# Side-chain changes in a minibinder for holo-[acyl-carrier-protein] synthase

Target, bacterial holo-[acyl-carrier-protein] synthase: MDIVDLAMFQEQLDDKASSFVEGTFTQREIATAKARSKTRQARFFAARFAAKEALIKAWSTALWGQPPVLSHVDMREIEVCMDDFGRPGLVFHGAVAQAIETLGSIVCHLSLTHDGGYAAAVVVLEVRNI

Starting binder, 77 residues: MKTYEVVKAWKENNLYHVKLPDGSSIAIYRNDYDGKFEASLVDKNGEFVDELPAEDVEFEVDGKVLTVEEIVEYIRQ

Co-folded model of the target and the binder:
Amino acid sequence: MDIVDLAMFQEQLDDKASSFVEGTFTQREIATAKARSKTRQARFFAARFAAKEALIKAWSTALWGQPPVLSHVDMREIEVCMDDFGRPGLVFHGAVAQAIETLGSIVCHLSLTHDGGYAAAVVVLEVRNI
Amino acid sequence: MKTYEVVKAWKENNLYHVKLPDGSSIAIYRNDYDGKFEASLVDKNGEFVDELPAEDVEFEVDGKVLTVEEIVEYIRQ
Repeated sequence: MDIVDLAMFQEQLDDKASSFVEGTFTQREIATAKARSKTRQARFFAARFAAKEALIKAWSTALWGQPPVLSHVDMREIEVCMDDFGRPGLVFHGAVAQAIETLGSIVCHLSLTHDGGYAAAVVVLEVRNI
Repeated sequence: MKTYEVVKAWKENNLYHVKLPDGSSIAIYRNDYDGKFEASLVDKNGEFVDELPAEDVEFEVDGKVLTVEEIVEYIRQ
């Protein structure tokens, strides 16, 4: 699970000297956000940042007692997508996709919410070794 | 209720786009939390203008009037 303070997150988004957005989100996530009002963009990005962080934590926990598989995790390789039925999910790309498959057969569950000036995500990573 | 004449409709980057005769567009996307369609008016420069209540928007395509859900399905075909 990960929780993001929207006011602090907005400060990071407003930092014009930062490449945070381009370094964290895919072009598809950015394009979808820009169709929203500025206030809704902040909530959109914060929820997706929380989702990416929650996955990294779940993955790290799945490796308990083992060294990290990647020295660096590119958060753009952890993409939040909506299915045709309006359900959020995670799609993996590049090095993250290859590395996460070494856990075995995985099923990834994602839930997003926001309330009281916070965005939150829960990731449940099921691992089945066959 | 407003009915928009459709010049062009397509899907790109998890958005459904409807081009209007004045050069502006309507962007259609799913809400993260309830999965319902939402719509935004976007100007001819690609900038957000206003939110549109999805229940108040319809589209005229080929002599038919489509809801937001129906034009999304039309675009998928």

The target site includes a helix bearing Thr32 and Ala35, the following loop with Arg36 and Ser37, and a basic helical stretch with Arg40, Arg43 and Arg48. Target strands contribute Cys81, Met82 and Leu112 to His114, and another loop supplies Asp84 and Phe85.

All structures and binding effects here are computed, not measured. Each candidate changes the binder and is compared with the incumbent, the best design so far.

## 1. p.Tyr29Glu

What happens when glutamate replaces this strand tyrosine?

The change is predicted to destabilize the complex greatly. Tyr29 rests against target Ala35 and Arg36, whereas the candidate has no reliable placement. An acid near arginine looks attractive, but apparently cannot replace the ring's broad packing surface.

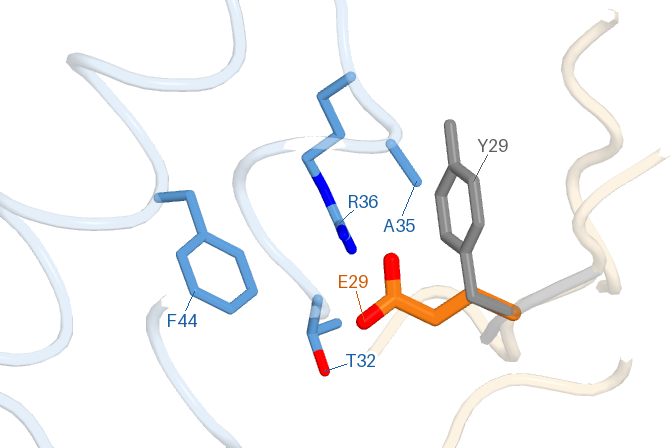
p.Tyr29Glu overlaid on the incumbent's pose, with the old side chain gray, the new orange, and target Thr32, Ala35, Arg36 and Phe44 blue. Throughout, dashed lines are the polar contacts of just the one model drawn; the discussion ignores those that don't recur across predictions.

## 2. p.Glu38Trp

How does tryptophan fare at strand position 38?

Predicted affinity is much lower. Glu38 forms a salt bridge with target Arg40, and with tryptophan the binding arrangement becomes uncertain. Either lost charge or added bulk could be responsible.

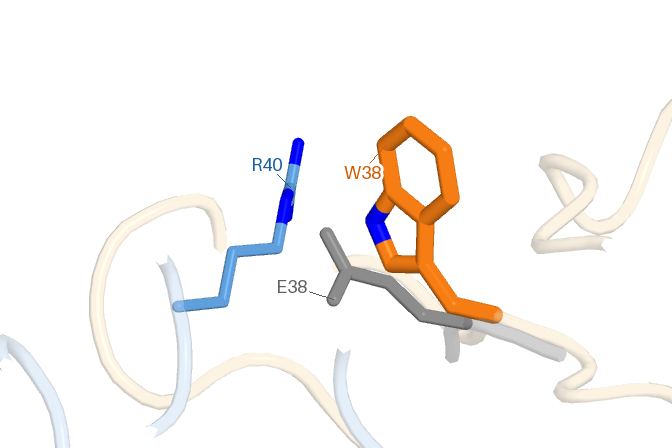
p.Glu38Trp overlaid on the incumbent's pose, beside target Arg40.

## 3. p.Glu38Gln

What does glutamine do at the same position?

It is strongly disfavored by the calculation, again without a dependable pose. Glutamine has nearly glutamate's shape but cannot form the salt bridge to target Arg40, suggesting that the charge itself matters.

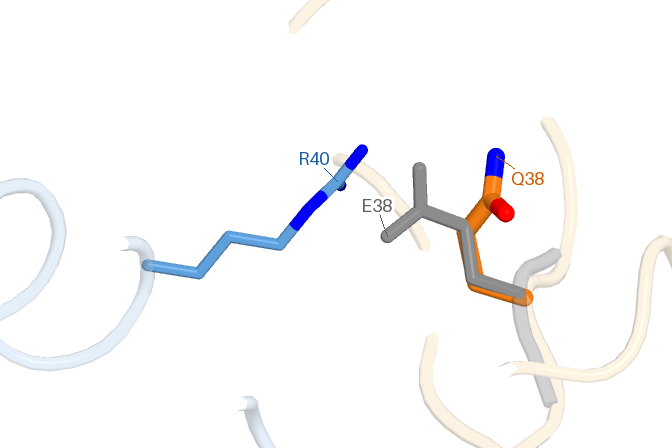
p.Glu38Gln overlaid on the incumbent's pose, beside target Arg40.

## 4. p.Val42Met

What follows from exchanging this strand valine for methionine?

The change is predicted to be helpful, and this candidate becomes the incumbent. Val42 makes no consistent target contact, while Met42 reaches target Ala35. The longer, flexible side chain probably adds nonpolar packing across a gap valine cannot span.

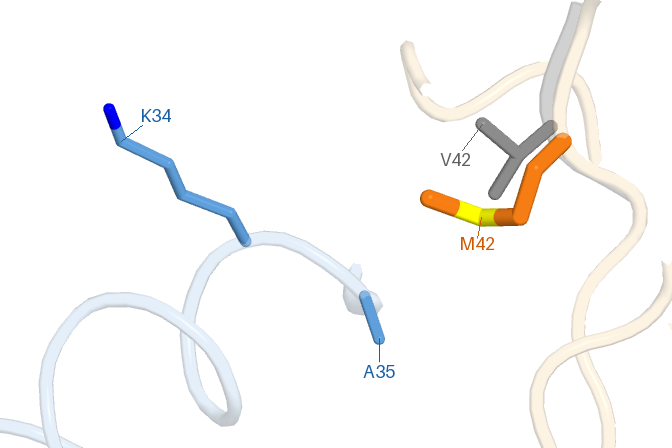
p.Val42Met with target Lys34 and Ala35.

## 5. p.Phe48Asp

How does aspartate compare with this loop phenylalanine?

It is predicted to be very harmful. Phe48 covers target Ala35, Arg36 and Ser37; Asp48 retains only Arg36. Elsewhere, binder Tyr29 and Tyr33 gain contacts, while binder Asp32 leaves target Leu112. Losing the ring's packing seems to outweigh the gains.

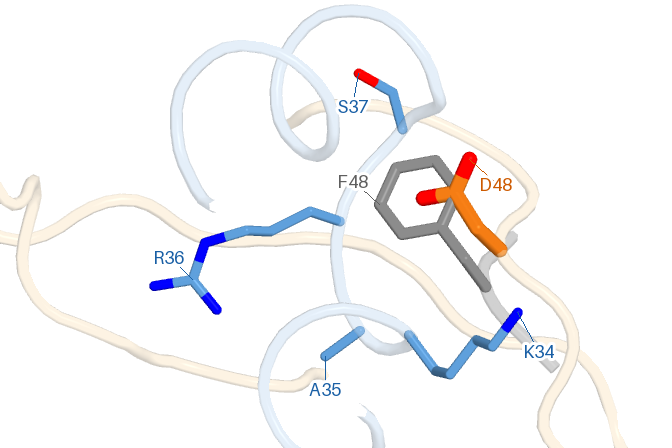
p.Phe48Asp with target Lys34, Ala35, Arg36 and Ser37.

## 6. p.Tyr16Asn

What is the effect of asparagine at strand position 16?

It is predicted to be harmless but no real gain, so the incumbent stays. Tyr16 only grazes target Asp84, and Asn16 has no lasting contact. Binder Arg76 also loses its hydrogen bond to the backbone of target Asp84, suggesting that neither interaction contributes much.

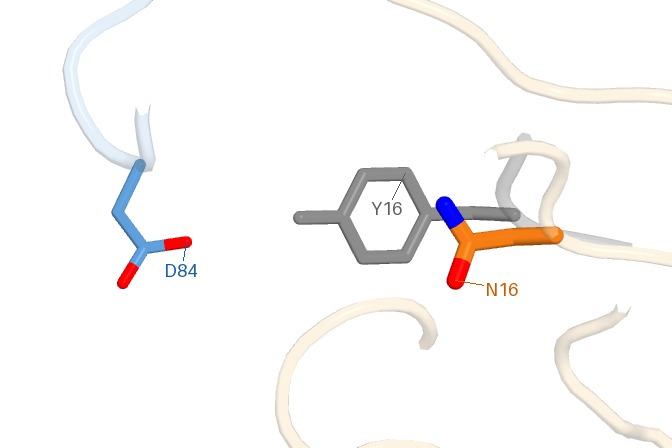
p.Tyr16Asn with target Asp84.

## 7. p.Asp32Lys

What happens when the charge at loop position 32 is reversed?

Predicted affinity is far lower. Asp32 forms a salt bridge with target Arg48 and touches Leu112, but the lysine candidate cannot be placed confidently. Lysine presumably turns attraction to the arginine into repulsion.

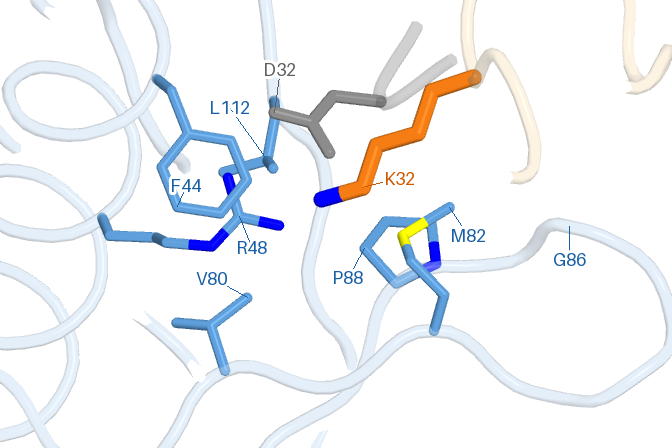
p.Asp32Lys overlaid on the incumbent's pose, near target Phe44, Arg48, Met82 and Leu112.

## 8. p.Asn14Glu

How does glutamate fare in place of this loop asparagine?

It is predicted to stabilize the complex and is carried forward alongside Met42. Asn14 merely brushes the target. Glu14 forms a salt bridge with target Arg48, lies against Cys81 and Met82, and hydrogen-bonds to the Met82 backbone. Extra reach and negative charge plausibly explain the gain, although other contacts shift: binder Tyr29 and Tyr33 add hydrogen bonds, while binder Asn13 releases target Ala31 and Thr32.

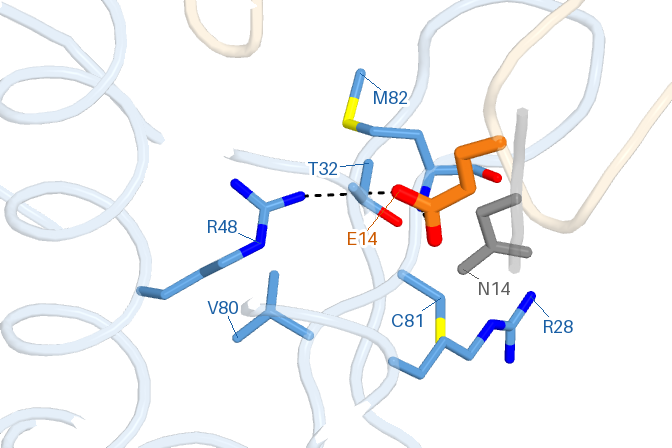
p.Asn14Glu with target Arg28, Thr32, Arg48, Cys81 and Met82.

## 9. p.Ser40Trp

What comes of replacing this strand serine with tryptophan?

The calculation strongly disfavors it. Binder Ser40 hydrogen-bonds to the backbone of target Ala35, and no trustworthy pose emerges with tryptophan. Such a close approach probably leaves little room for a large ring.

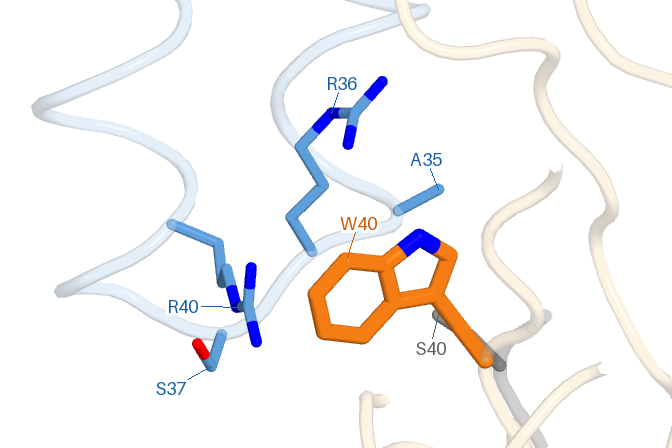
p.Ser40Trp with target Ala35, Arg36, Ser37 and Arg40.

## 10. p.Phe48Val

How does valine perform at loop position 48?

Predicted affinity is lower. In this incumbent Phe48 meets target Arg36 and Ser37; Val48 touches both, plus Ala35. Touching more residues need not mean packing better, and the valine and aspartate results together suggest that the broad ring matters.

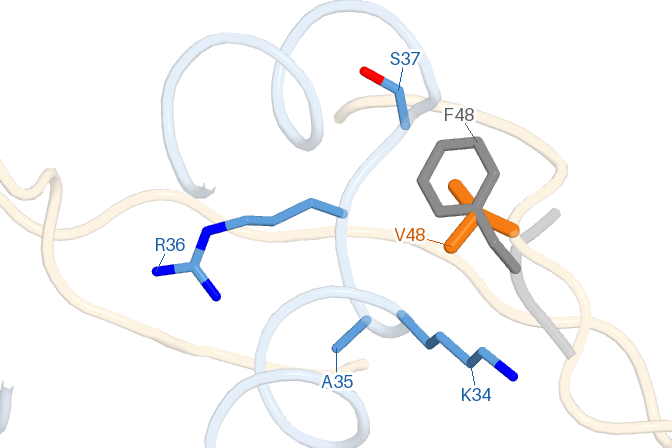
p.Phe48Val with target Lys34, Ala35, Arg36 and Ser37.

## 11. p.Leu15Phe

What does phenylalanine do in place of this strand leucine?

It is predicted to be harmful. Both side chains sit against target Thr32 and Ala35. Despite gains at binder Phe48 and Arg76, neighboring Glu14 loses its salt bridge to target Arg48 and its Cys81 contact, and binder Arg30 loses a backbone hydrogen bond to target Arg36. The ring may push its neighbors out of position.

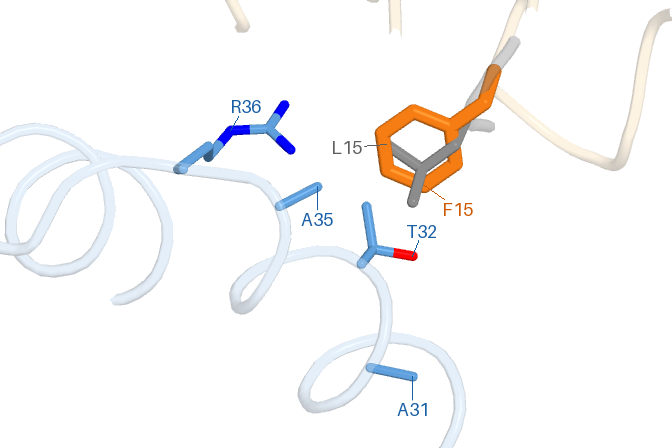
p.Leu15Phe with target Ala31, Thr32, Ala35 and Arg36.

## 12. p.Arg76Asn

What happens when this helical arginine becomes asparagine?

The change is predicted to destabilize the complex severely. Arg76 leans on target Asp84 and Phe85, whereas the candidate's placement is uncertain. Asparagine probably lacks the reach and positive charge that suit this acidic loop.

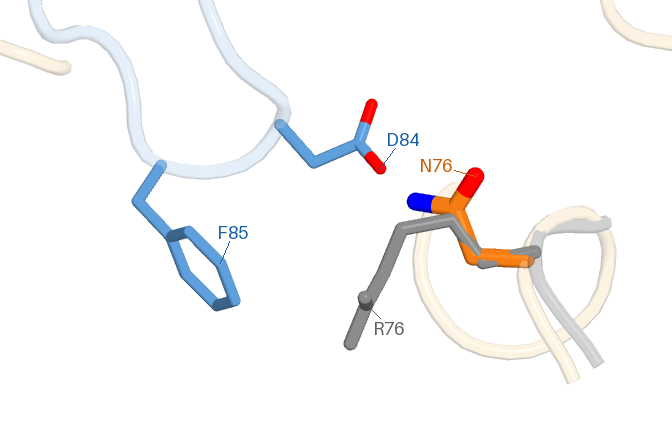
p.Arg76Asn overlaid on the incumbent's pose, beside target Asp84 and Phe85.

## 13. p.Asp32Ile

How does isoleucine fare at loop position 32?

It is heavily disfavored by the calculation. Isoleucine cannot reproduce the salt bridge from Asp32 to target Arg48, and no reliable pose results. Losing the acid appears costly even without lysine's repulsion.

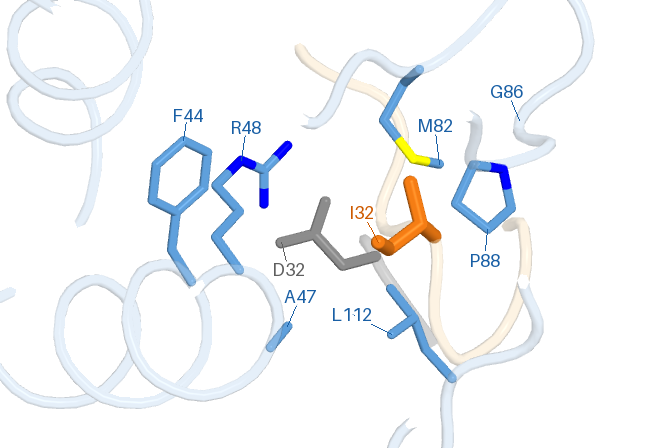
p.Asp32Ile overlaid on the incumbent's pose, near target Phe44, Arg48, Met82 and Leu112.

## 14. p.Tyr33Phe

What follows from removing this loop tyrosine's hydroxyl?

Predicted affinity is higher, and the candidate becomes the incumbent. Phe33 gives up hydrogen bonds to the backbone of target Arg43 and Ala47, and contact with Ala119, but still nestles against Arg43, Ala47 and Leu112 to His114. Binder Asp32 gains packing with target Phe44 and Leu112, as does binder Tyr29 with target Ala35. The plain ring may let the loop settle better.

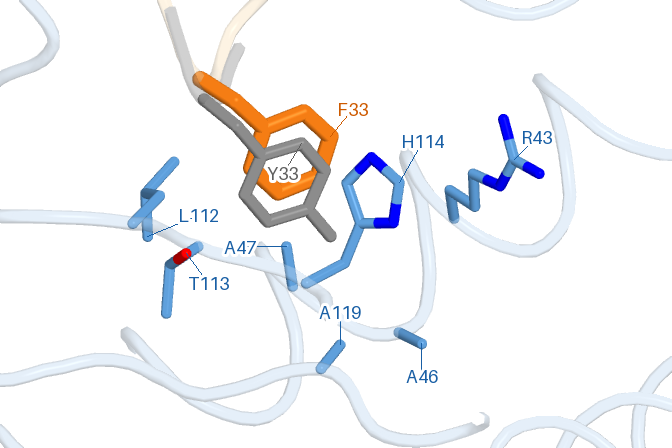
p.Tyr33Phe with target Arg43, Ala47, Leu112, Thr113, His114 and Ala119.

## 15. p.Asp32Phe

What does an aromatic ring do at position 32?

It is predicted to be very harmful. Asp32 pairs with target Arg48 amid Phe44, Met82 and Leu112. With Phe32 the binder adopts a different pose, placing the ring against target His109, Leu110, Ser111 and Val124. As with lysine and isoleucine, the missing acid is a likely cause.

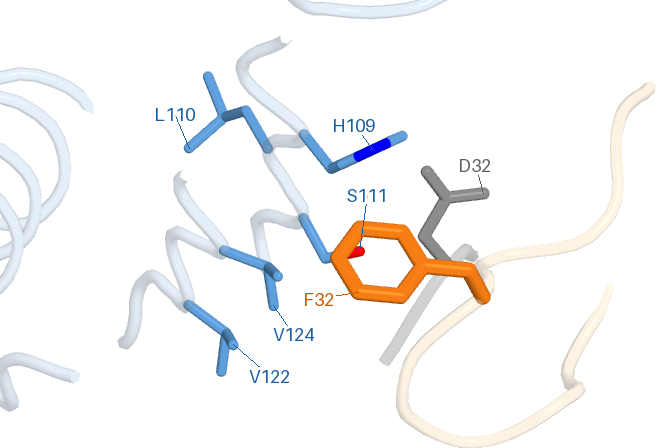
p.Asp32Phe with the incumbent overlaid on the candidate's pose, near target His109, Leu110, Ser111 and Val124.

## 16. p.Tyr29Phe

What follows from removing the hydroxyl at strand position 29?

Predicted affinity is about unchanged, and the incumbent keeps Tyr29. Either ring lies against target Ala35 and Arg36, although with phenylalanine binder Glu51 loses some contacts with target Ser37 and Arg40. Set beside the glutamate result, this suggests that the ring matters more than its hydroxyl.

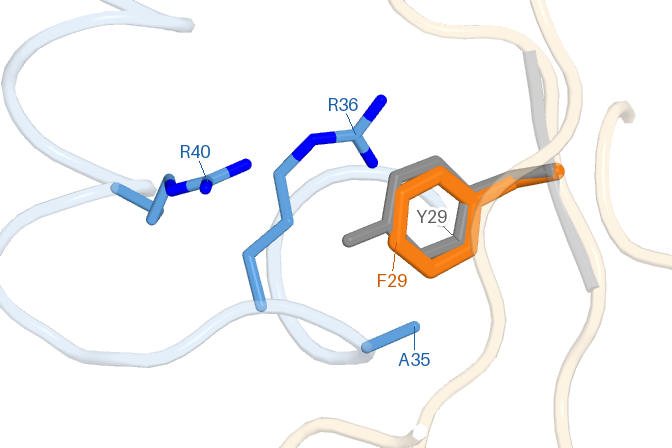
p.Tyr29Phe with target Ala35, Arg36 and Arg40.

## 17. p.Asn31Ile

How does isoleucine compare with this strand asparagine?

It is predicted to destabilize the complex greatly. Asn31 only skims target Met82, yet the candidate has no dependable placement. The contacts do not explain so large an effect.

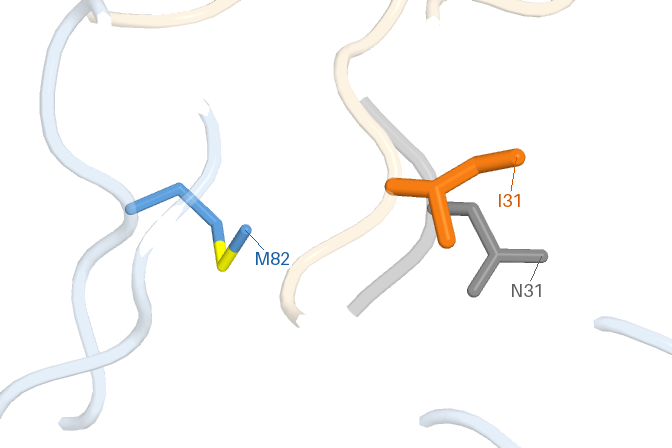
p.Asn31Ile overlaid on the incumbent's pose, beside target Met82.

## What the predictions favor

The best design is candidate 14, carrying p.Asn14Glu+p.Tyr33Phe+p.Val42Met, with much higher predicted affinity than the start.

Its sequence: MKTYEVVKAWKENELYHVKLPDGSSIAIYRNDFDGKFEASLMDKNGEFVDELPAEDVEFEVDGKVLTVEEIVEYIRQ

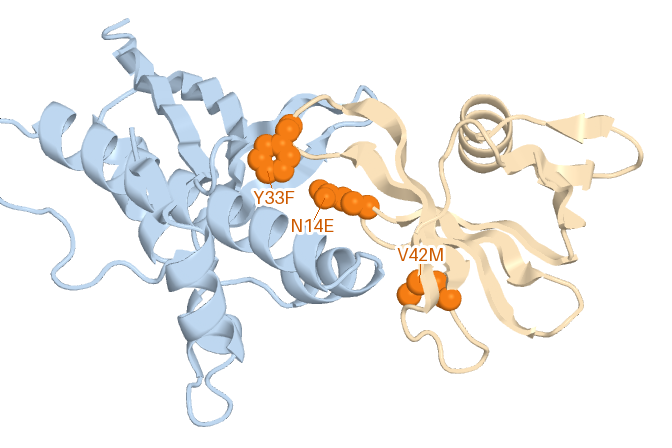
The final complex, with the target pale blue, the binder pale orange, and side chains that differ from the start as orange spheres.

The predictions favor binder acids facing the target's arginines: Glu14 and Asp32 for target Arg48, and Glu38 for target Arg40. The long, basic binder Arg76 suits the target loop at Asp84 and Phe85.

Around target Ala35 to Ser37, they favor aromatic rings at binder positions 29 and 48, methionine at 42, leucine at 15 and a small hydrogen-bonding serine at 40. Binder position 33 does better with phenylalanine than tyrosine against target Ala47 and Leu112 to His114.

They argue against removing the acids at binder positions 32 and 38, adding bulk at 15 or 40, shrinking the side chains at 29, 48 or 76 to much shorter ones, and replacing Asn31 with isoleucine, however slight its target contact looks.